# Reshaping a nanobody against a helical face of ninG

The surface of protein ninG that this nanobody covers is mostly one side of a helix, where alanines, leucines and a valine lie among glutamates, lysines and arginines. Neighbouring helices and loops form its rim.

Target sequence: MIPFKPKKKKCRNTECRSEFIAQRPMQVACGVPCAMALTRKANERKRAEQAKKERADTRAAKAKIKRRGDYVKDAQEAFNAFIRERDHSEPCISCGRYHTGQYHAGHYRTVGSHPELRFDERNCHKQCAPCNNHKSGNIVEYRINLVRKLGAESVEWLEGPHEAKHYAVEELVAITKLYRAKRRELVKVREGGRANGSQEAP

Starting nanobody: QVQLVESGGGLVQAGGSLRLSCVVSGSVSSIIFMGWYRQAPGKQRELVAAILSKGETVYVDSVKGRFTISKDNAKKTVYLQMNSLKPEDTADYFCNLDTRRGGFREVWGQGTQVTVSS

Structure prediction before any mutation:
Amino acid sequence: MIPFKPKKKKCRNTECRSEFIAQRPMQVACGVPCAMALTRKANERKRAEQAKKERADTRAAKAKIKRRGDYVKDAQEAFNAFIRERDHSEPCISCGRYHTGQYHAGHYRTVGSHPELRFDERNCHKQCAPCNNHKSGNIVEYRINLVRKLGAESVEWLEGPHEAKHYAVEELVAITKLYRAKRRELVKVREGGRANGSQEAP
Amino acid sequence: QVQLVESGGGLVQAGGSLRLSCVVSGSVSSIIFMGWYRQAPGKQRELVAAILSKGETVYVDSVKGRFTISKDNAKKTVYLQMNSLKPEDTADYFCNLDTRRGGFREVWGQGTQVTVSS
């Protein structure tokens, strides 16, 4: 063992900083009171670091928490965007006219009265804002055009009794992902289709 | 017309595996989406997994890591590999596709029963 040569050092305690003769190679404090202060400060720093990490982790976890209603909204937005893209070249289902204004995804059987049909593609079609915003929704014209589009049997099915449906959060998340993906596929086909007329393989 | 035929269902013990197949027959011009749905007794049909024309997949959280959807375009078949099966997976499983022929048309199969015993 090589003998340790005492060295003049400054106490690492920022509240002291007194010069002292180090009796050991690893001595960083001038005496026991300052050594205890350094240990206490190190422990306080360590505890503060851990507390900061725990608060950040808690905030991150809470930021990921959504209410069920938020999941319904996300799924509805994704579904509605898909419907507008699906019907991109169609006129308004109710008035039969082409508009330059905003279009909506109009439900034939309303979501309020028929939540089980909320994400049924047969129950939702492109509709101009005036027709969509009317109190009655112009259901008579909607039905006439819907029969032409889907056939009477399909419309009668929509109008018949249906089992109640409760969408779990897990299902709503999957529906959201599904309809966002379906919309992206349709956009790619529409935009790519003008390039050279290539057909997608079956 | 387009028809879907599911197969591969059966009785299996919890922790076991099954592979479902769905064969598409008939003339199909453009398939955008193929999916698996399930319906447990007394419940509505719900999405399980889907695969899009470009290969993107979607799963419900309850089956992620256990189920794998895949397709074989040459055989016009979609598969659902179901591993680590649980009693909660007991249901009728239905295949579904969307096509672009003359607008959107949903096509459904008749289903195949999966029963998972404890």
């Amino acid at each position: 063992m090589i003998p340790f040569k005492p060295k003049k050092k400054k106490c690492r305690n920022t509240e002291c900083r007194s010069e002292f003769i180090a009796q050991r190679p690893m001595q960083v404090a001038c005496g026991v009171p300052c050594a205890m202060a350094l240990t206490r400060k190190a422990n306080e720093r360590k505890r503060a670091e851990q507390a900061k990490k725990e608060r950040a982790d808690t905030r991150a976890a809470k930021a990921k928490i959504k209410r069920r209603g938020d999941y319904v909204k996300d799924a509805q937005e994704a579904f509605n965007a898909f419907i507008r893209e699906r019907d991109h070249s169609e006129p308004c289902i109710s008035c039969g006219r082409y508009h330059t204004g905003q279009y909506h995804a109009g439900h034939y059987r309303t979501v309020g009265s028929h939540p089980e049909l909320r994400f049924d593609e047969r129950n939702c079609h492109k509709q101009c804002a005036p027709c969509n915003n009317h109190k009655s929704g112009n259901i008579v014209e909607y039905r006439i055009n819907l029969v032409r589009k889907l056939g009477a049997e399909s419309v009668e099915w929509l109008e018949g009794p249906h089992e109640a449906k409760h969408y779990a959060v897990e299902e709503l998340v999957a529906i959201t992902k599904l309809y966002r993906a379906k919309r992206r596929e349709l956009v790619k086909v529409r935009e790519g289709g003008r390039a050279n007329g290539s057909q997608e393989a079956p | 017309q387009v028809q879907l035929v599911e197969s591969g269902g059966g009785l299996v013990q919890a922790g076991g595996s099954l592979r479902l197949s769905c064969v598409v027959s008939g003339s199909v011009s453009s398939i955008i989406f193929m999916g698996w749905y399930r319906q447990a007794p007394g419940k509505q049909r719900e999405l399980v997994a889907a695969i899009l024309s470009k290969g993107e997949t979607v799963y419900v959280d309850s089956v992620k890591g256990r189920f794998t959807i895949s397709k074989d375009n040459a055989k016009k078949t979609v598969y659902l590999q179901m591993n680590s099966l649980k009693p909660e997976d007991t249901a009728d499983y239905f295949c579904n596709l969307d096509t672009r022929r003359g607008g959107f048309r949903e096509v459904w199969g008749q289903g195949t029963q999966v029963t998972v015993s404890s």

All structures and binding outcomes here come from predictions of the interface, not from measurements. Numbering is sequential along each chain and follows no antibody scheme.

At the outset, the binder's framework and CDR2 lie along the helix, with Ser53 hydrogen-bonded to target Glu185. Binder Glu56 and, in CDR3, Asp98 form salt bridges with target Arg184 and Lys182, respectively. Each mutant is made from, and compared with, the best design so far, called the template.

## 1. L52D+F104Y

Binder Leu52 in CDR2 rests against target Ala181 and Lys182, while Phe104 in CDR3 has no consistent partner. Introducing L52D+F104Y keeps the predicted affinity about the same, and the template stands.

The binder shifts, losing its salt bridge to target Arg184. Tyr104 meets target Phe82 and Arg86 and hydrogen-bonds to Glu121, but Asp52 sits beside the target's likewise negative Glu185. Gains and losses may cancel.

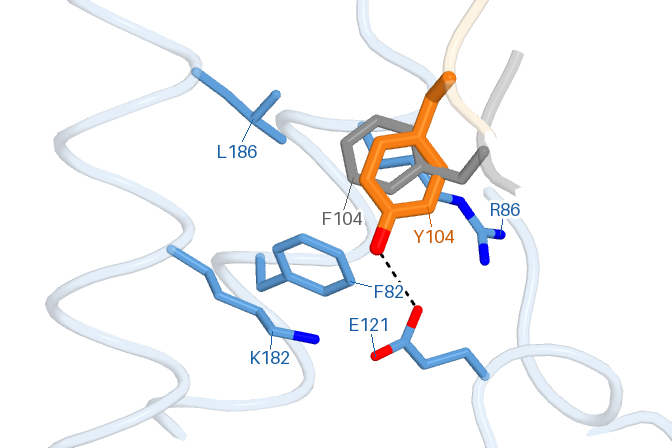
F104Y near target Phe82, Arg86 and Glu121, with the old side chain gray, the new one orange and target residues blue. Here and below, any dashes link polar atoms that lie close in one sampled model; the text goes by what most predictions agree on, which may be fewer bonds.

## 2. R100Y+E106V

In the binder's CDR3, Arg100 leans on target Val189, and Glu106 makes no lasting contact. There is reason to expect that R100Y+E106V makes binding stronger, and this mutant becomes the template.

The binder repositions, with Tyr100 against target Leu186 and Val106 grazing target Glu121. An aromatic ring plausibly suits the leucine, and removing an acid near Glu121 may also help, but the contributions cannot be separated.

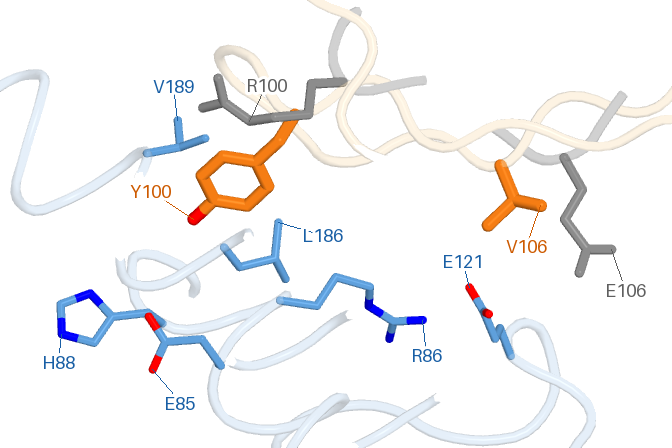
R100Y+E106V, with target Arg86, Glu121, Leu186 and Val189.

## 3. L52I+Y59F

Binder Leu52 now touches target Ala181, Lys182 and Glu185, while Tyr59, also in CDR2, only brushes target Ala174. Introduced into the binder, L52I+Y59F gives a computed affinity that is roughly conserved, and neither replacement is kept.

Ile52 retains Ala181 and Glu185 but lets go of Lys182, and Phe59 remains marginal. Both replacements are conservative, which probably explains the result.

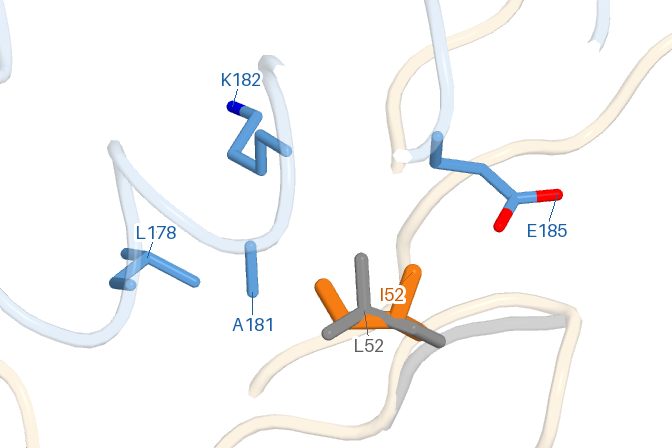
L52I beside target Leu178, Ala181, Lys182 and Glu185.

## 4. S30Y+F104S

Binder Ser30 in CDR1 has no regular contact, whereas Phe104 in this template lies against target Phe82 and Arg86. The prediction places S30Y+F104S below the template.

Tyr30 reaches target Val189, but Ser104 holds only Arg86. Losing the aromatic contact with Phe82 may cost more than the tyrosine offers, though either replacement could be responsible.

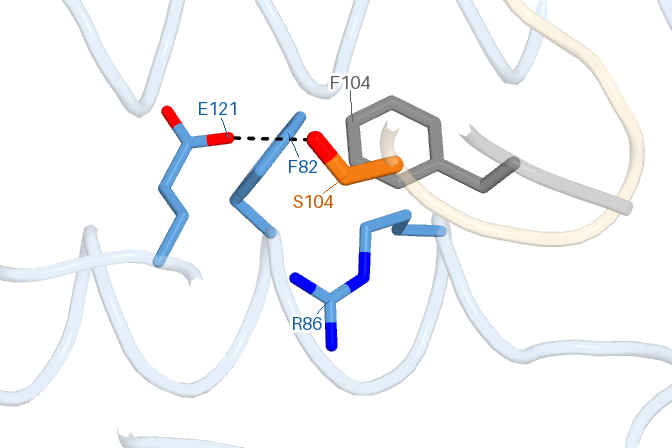
F104S, with target Phe82, Arg86 and Glu121.

## 5. K54D

Binder Lys54 in CDR2 makes glancing contact with target Glu185. K54D renders the modelled binder neither clearly more nor less potent at binding, so lysine stays.

Asp54 forms a salt bridge with target Lys188 but also presses against Glu185. With both charges present on this stretch of helix, attraction and repulsion probably offset each other.

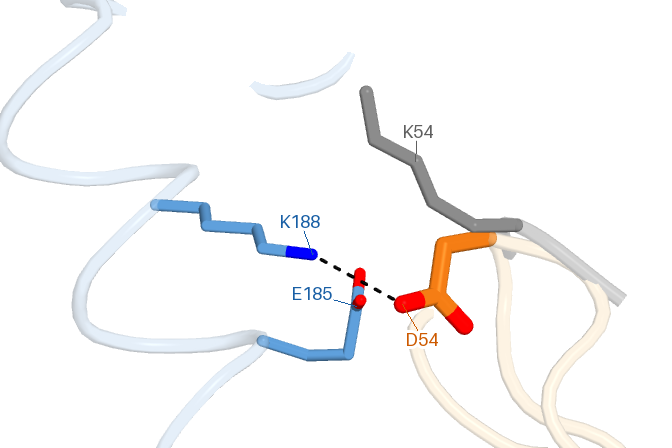
K54D, with target Glu185 and Lys188.

## 6. V58I+D98T

Binder Val58 in CDR2 nestles among target Ala174, Lys177 and Leu178. Binder Asp98 pairs with target Lys182, although it lies near Glu121. Next to the template, the V58I+D98T mutant is predicted to bind far worse.

No reliable placement emerges, so there are no new contacts to inspect. Crowding at position 58, loss of the salt bridge, or both could be the cause.

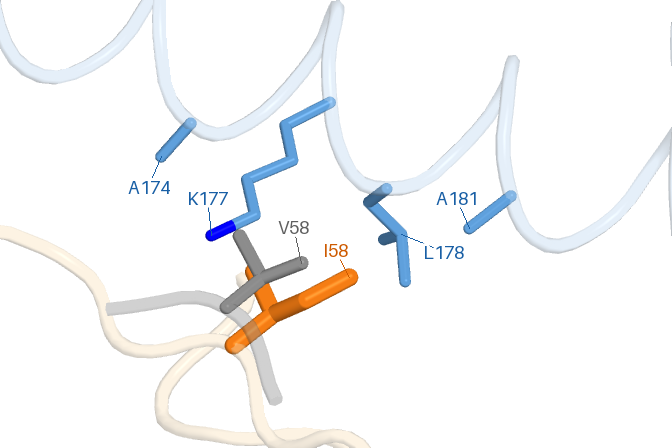
V58I, with target Ala174, Lys177, Leu178 and Ala181.

## 7. V58A+Y100N

These replacements shorten binder Val58, which sits against target Ala174, Lys177 and Leu178, and remove the Tyr100 ring from target Leu186. Introducing V58A+Y100N sharply lowers the predicted affinity.

Again the binder cannot be positioned with confidence. Both replacements take away nonpolar surface, a likely reason, but the share of each is unknown.

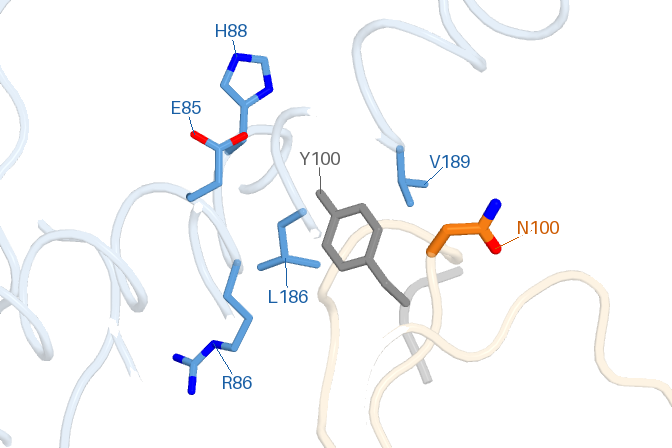
Y100N, with target Arg86, His88, Leu186 and Val189.

## 8. L52Y

Binder Leu52, lying over target Ala181, Lys182 and Glu185, becomes tyrosine. There is reason to expect that L52Y makes binding much weaker.

Tyr52 keeps those neighbours and adds a hydrogen bond to the backbone of target Leu178, so the contacts do not explain the loss. Perhaps burying the hydroxyl costs more than that bond repays.

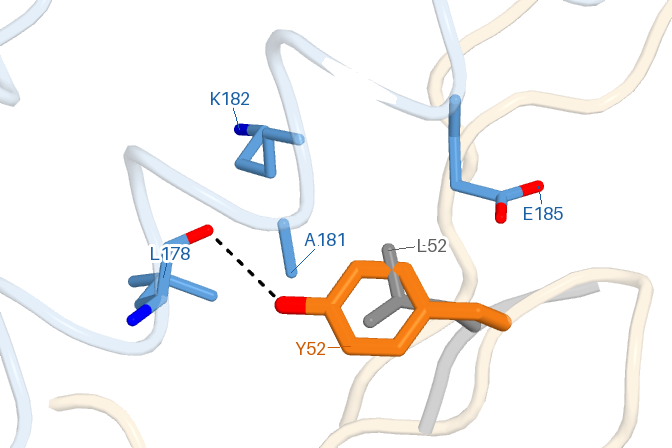
L52Y beside target Leu178, Ala181, Lys182 and Glu185.

## 9. Y59L

Binder Tyr59 only just reaches target Ala174. Once introduced, Y59L leaves the computed affinity essentially unchanged, and the template remains.

Leu59 has no persistent contact. Together with the earlier phenylalanine, this suggests that the side chain here contributes little.

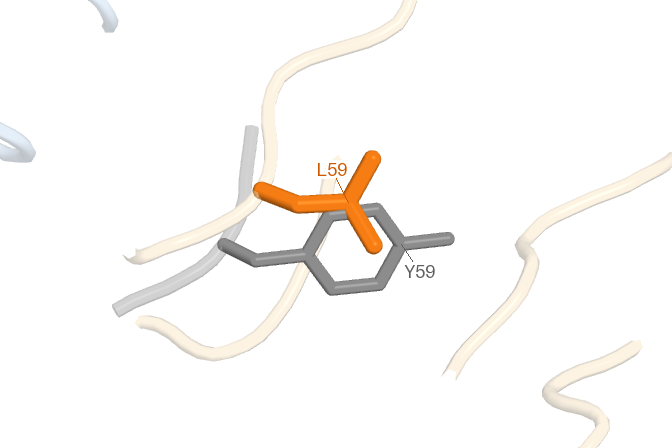
Y59L, with no target residue near enough to be drawn.

## 10. L52F

Phenylalanine replaces binder Leu52 over target Ala181, Lys182 and Glu185. The prediction places L52F far above the template, and it is carried forward.

Phe52 has the same partners, so the contacts alone do not account for the gain. A flat ring may cover the alanine and the aliphatic stems of its charged neighbours better than leucine or isoleucine can. The contrast with tyrosine points to the hydroxyl as that residue's liability. Polarity cannot be the whole story, however, since aspartate is tolerated alongside F104Y in a shifted arrangement.

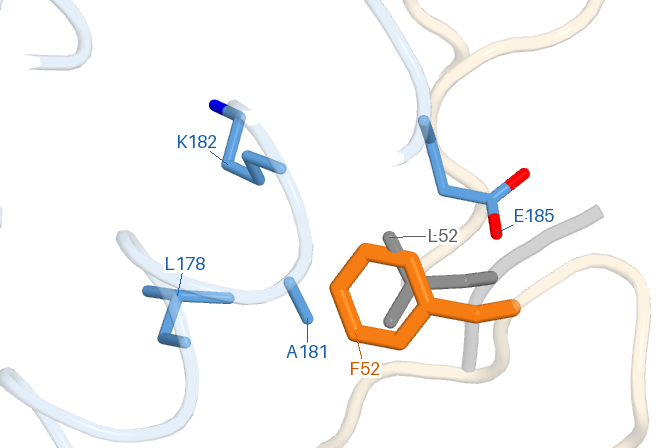
L52F beside target Leu178, Ala181, Lys182 and Glu185.

## 11. I32L+F52G

Binder Ile32 in CDR1 contacts target Lys182, Glu185 and Leu186, while Phe52 covers target Ala181, Lys182 and Glu185. Compared with the template, the I32L+F52G mutant is expected to bind far worse.

The binder moves, Leu32 settles on target Leu186 and Val189, and Gly52 scarcely reaches Glu185. Removing the ring is the likelier cause, although I32L is not tested alone.

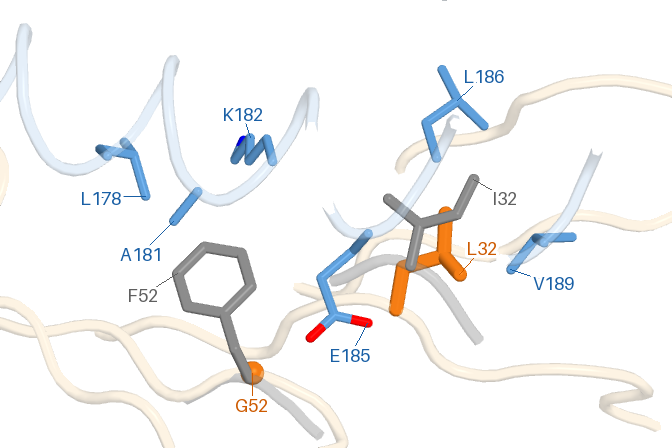
I32L+F52G, with target Ala181, Lys182, Glu185, Leu186 and Val189.

## 12. V58R

Binder Val58 still sits among target Ala174, Lys177 and Leu178. Introducing V58R greatly lowers the modelled affinity.

No convincing complex results. Arginine is probably too long for this site and would bring positive charge next to Lys177. The losses in the mutants carrying isoleucine and alanine are also consistent with a close fit around valine.

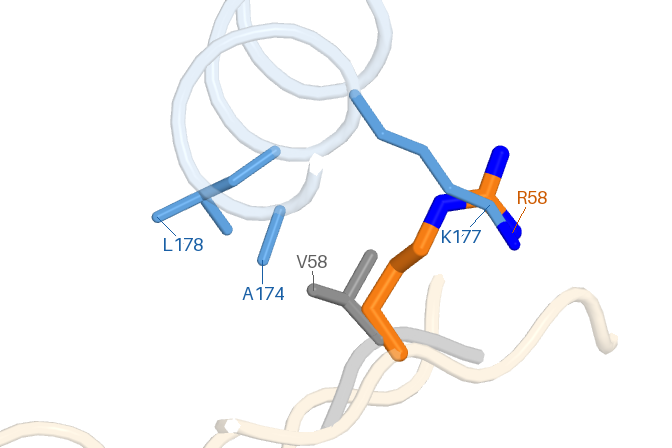
V58R laid onto the template's pose, with target Ala174, Lys177 and Leu178.

## 13. S29L+D98T

Binder Ser29 in CDR1 skims target Glu200, and Asp98 holds its salt bridge to target Lys182. In the prediction, S29L+D98T renders the binder far less potent at binding.

Its position on the target becomes uncertain. Both mutants containing D98T behave this way, which implicates the salt bridge, though each carries a second replacement.

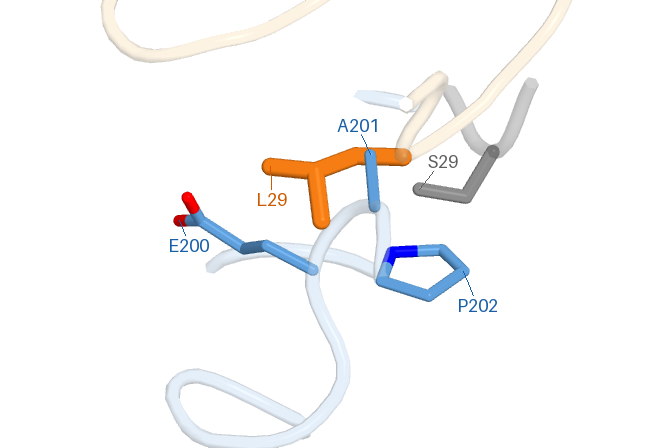
S29L laid onto the template's pose, with target Glu200, Ala201 and Pro202.

## 14. F33M+Y100S

Binder Phe33 in CDR1 abuts target Leu178 and Lys182, and Tyr100 lies along target Leu186 and Arg190. There is reason to expect that F33M+Y100S makes binding weaker.

Met33 only grazes Leu178, and Ser100 only grazes target Val189. The binder also shifts, and its Phe104 leaves target Phe82. Losing the ring at position 100 may loosen CDR3, but a contribution from Met33 cannot be excluded.

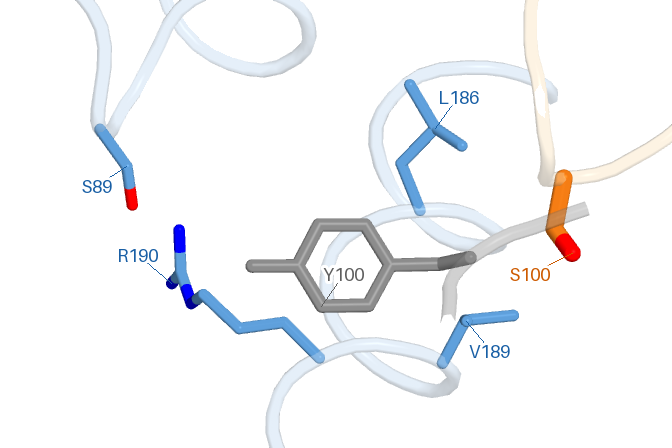
Y100S, with target Leu186, Val189 and Arg190.

## 15. S30R+F33A

Binder Ser30 now lightly touches target Val189, while Phe33 rests on target Leu178 and Lys182. Introduced into the binder, S30R+F33A gives an improved predicted affinity, and both replacements are kept.

Arg30 lies against target Val189 and Gly193 and hydrogen-bonds to the Val189 backbone, whereas Ala33 has no stable contact. Binder Gln44 also picks up target Glu116, and Tyr100 picks up Val189. The arginine may secure the end of the helix, and the alanine may let the binder settle, but neither is isolated.

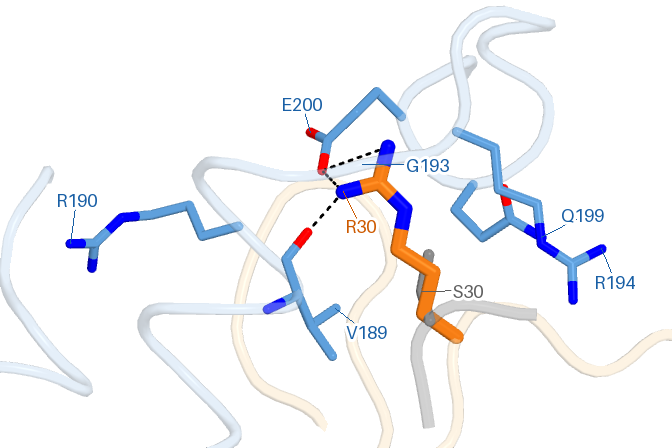
S30R, with target Val189, Arg190 and Gly193.

## What this surface wants

The best design overall carries S30R+F33A+L52F+R100Y+E106V. Its interface is confidently modelled, and it is predicted to bind far better than the starting nanobody.

Final sequence: QVQLVESGGGLVQAGGSLRLSCVVSGSVSRIIAMGWYRQAPGKQRELVAAIFSKGETVYVDSVKGRFTISKDNAKKTVYLQMNSLKPEDTADYFCNLDTYRGGFRVVWGQGTQVTVSS

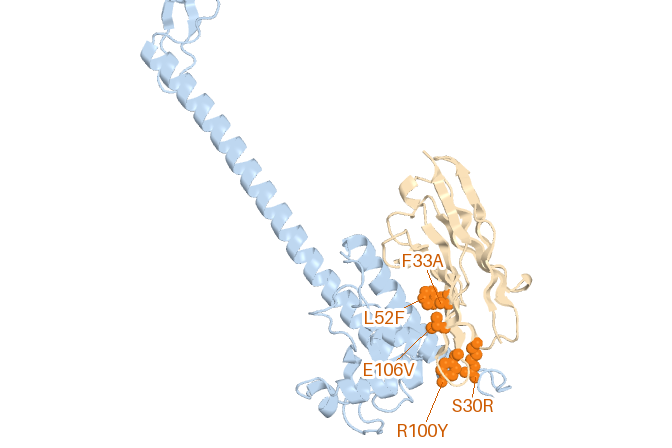
The final complex, with the target pale blue, the binder pale orange and the side chains that differ from the start as orange spheres.

The predictions favor a fitted nonpolar strip along the helix. The clearest preferences are phenylalanine at binder position 52, covering target Leu178, Ala181, Lys182 and Glu185, and compact valine at 58. Paired replacements suggest aromatic rings at 100, against target Leu186, and at 104, against target Phe82 and Arg86. Tyrosine at 100 is favored together with valine at 106, and arginine at 30 together with alanine at 33.

Around that strip, the predictions support keeping binder Asp98 opposite target Lys182. The binder's Ser53 hydrogen bond and Glu56 salt bridge are present in the final model but untested, while positions 54 and 59 appear tolerant. The changes to avoid are tyrosine at 52 and arginine at 58 and, less certainly, glycine at 52, threonine at 98 and small polar residues at 100 or 104.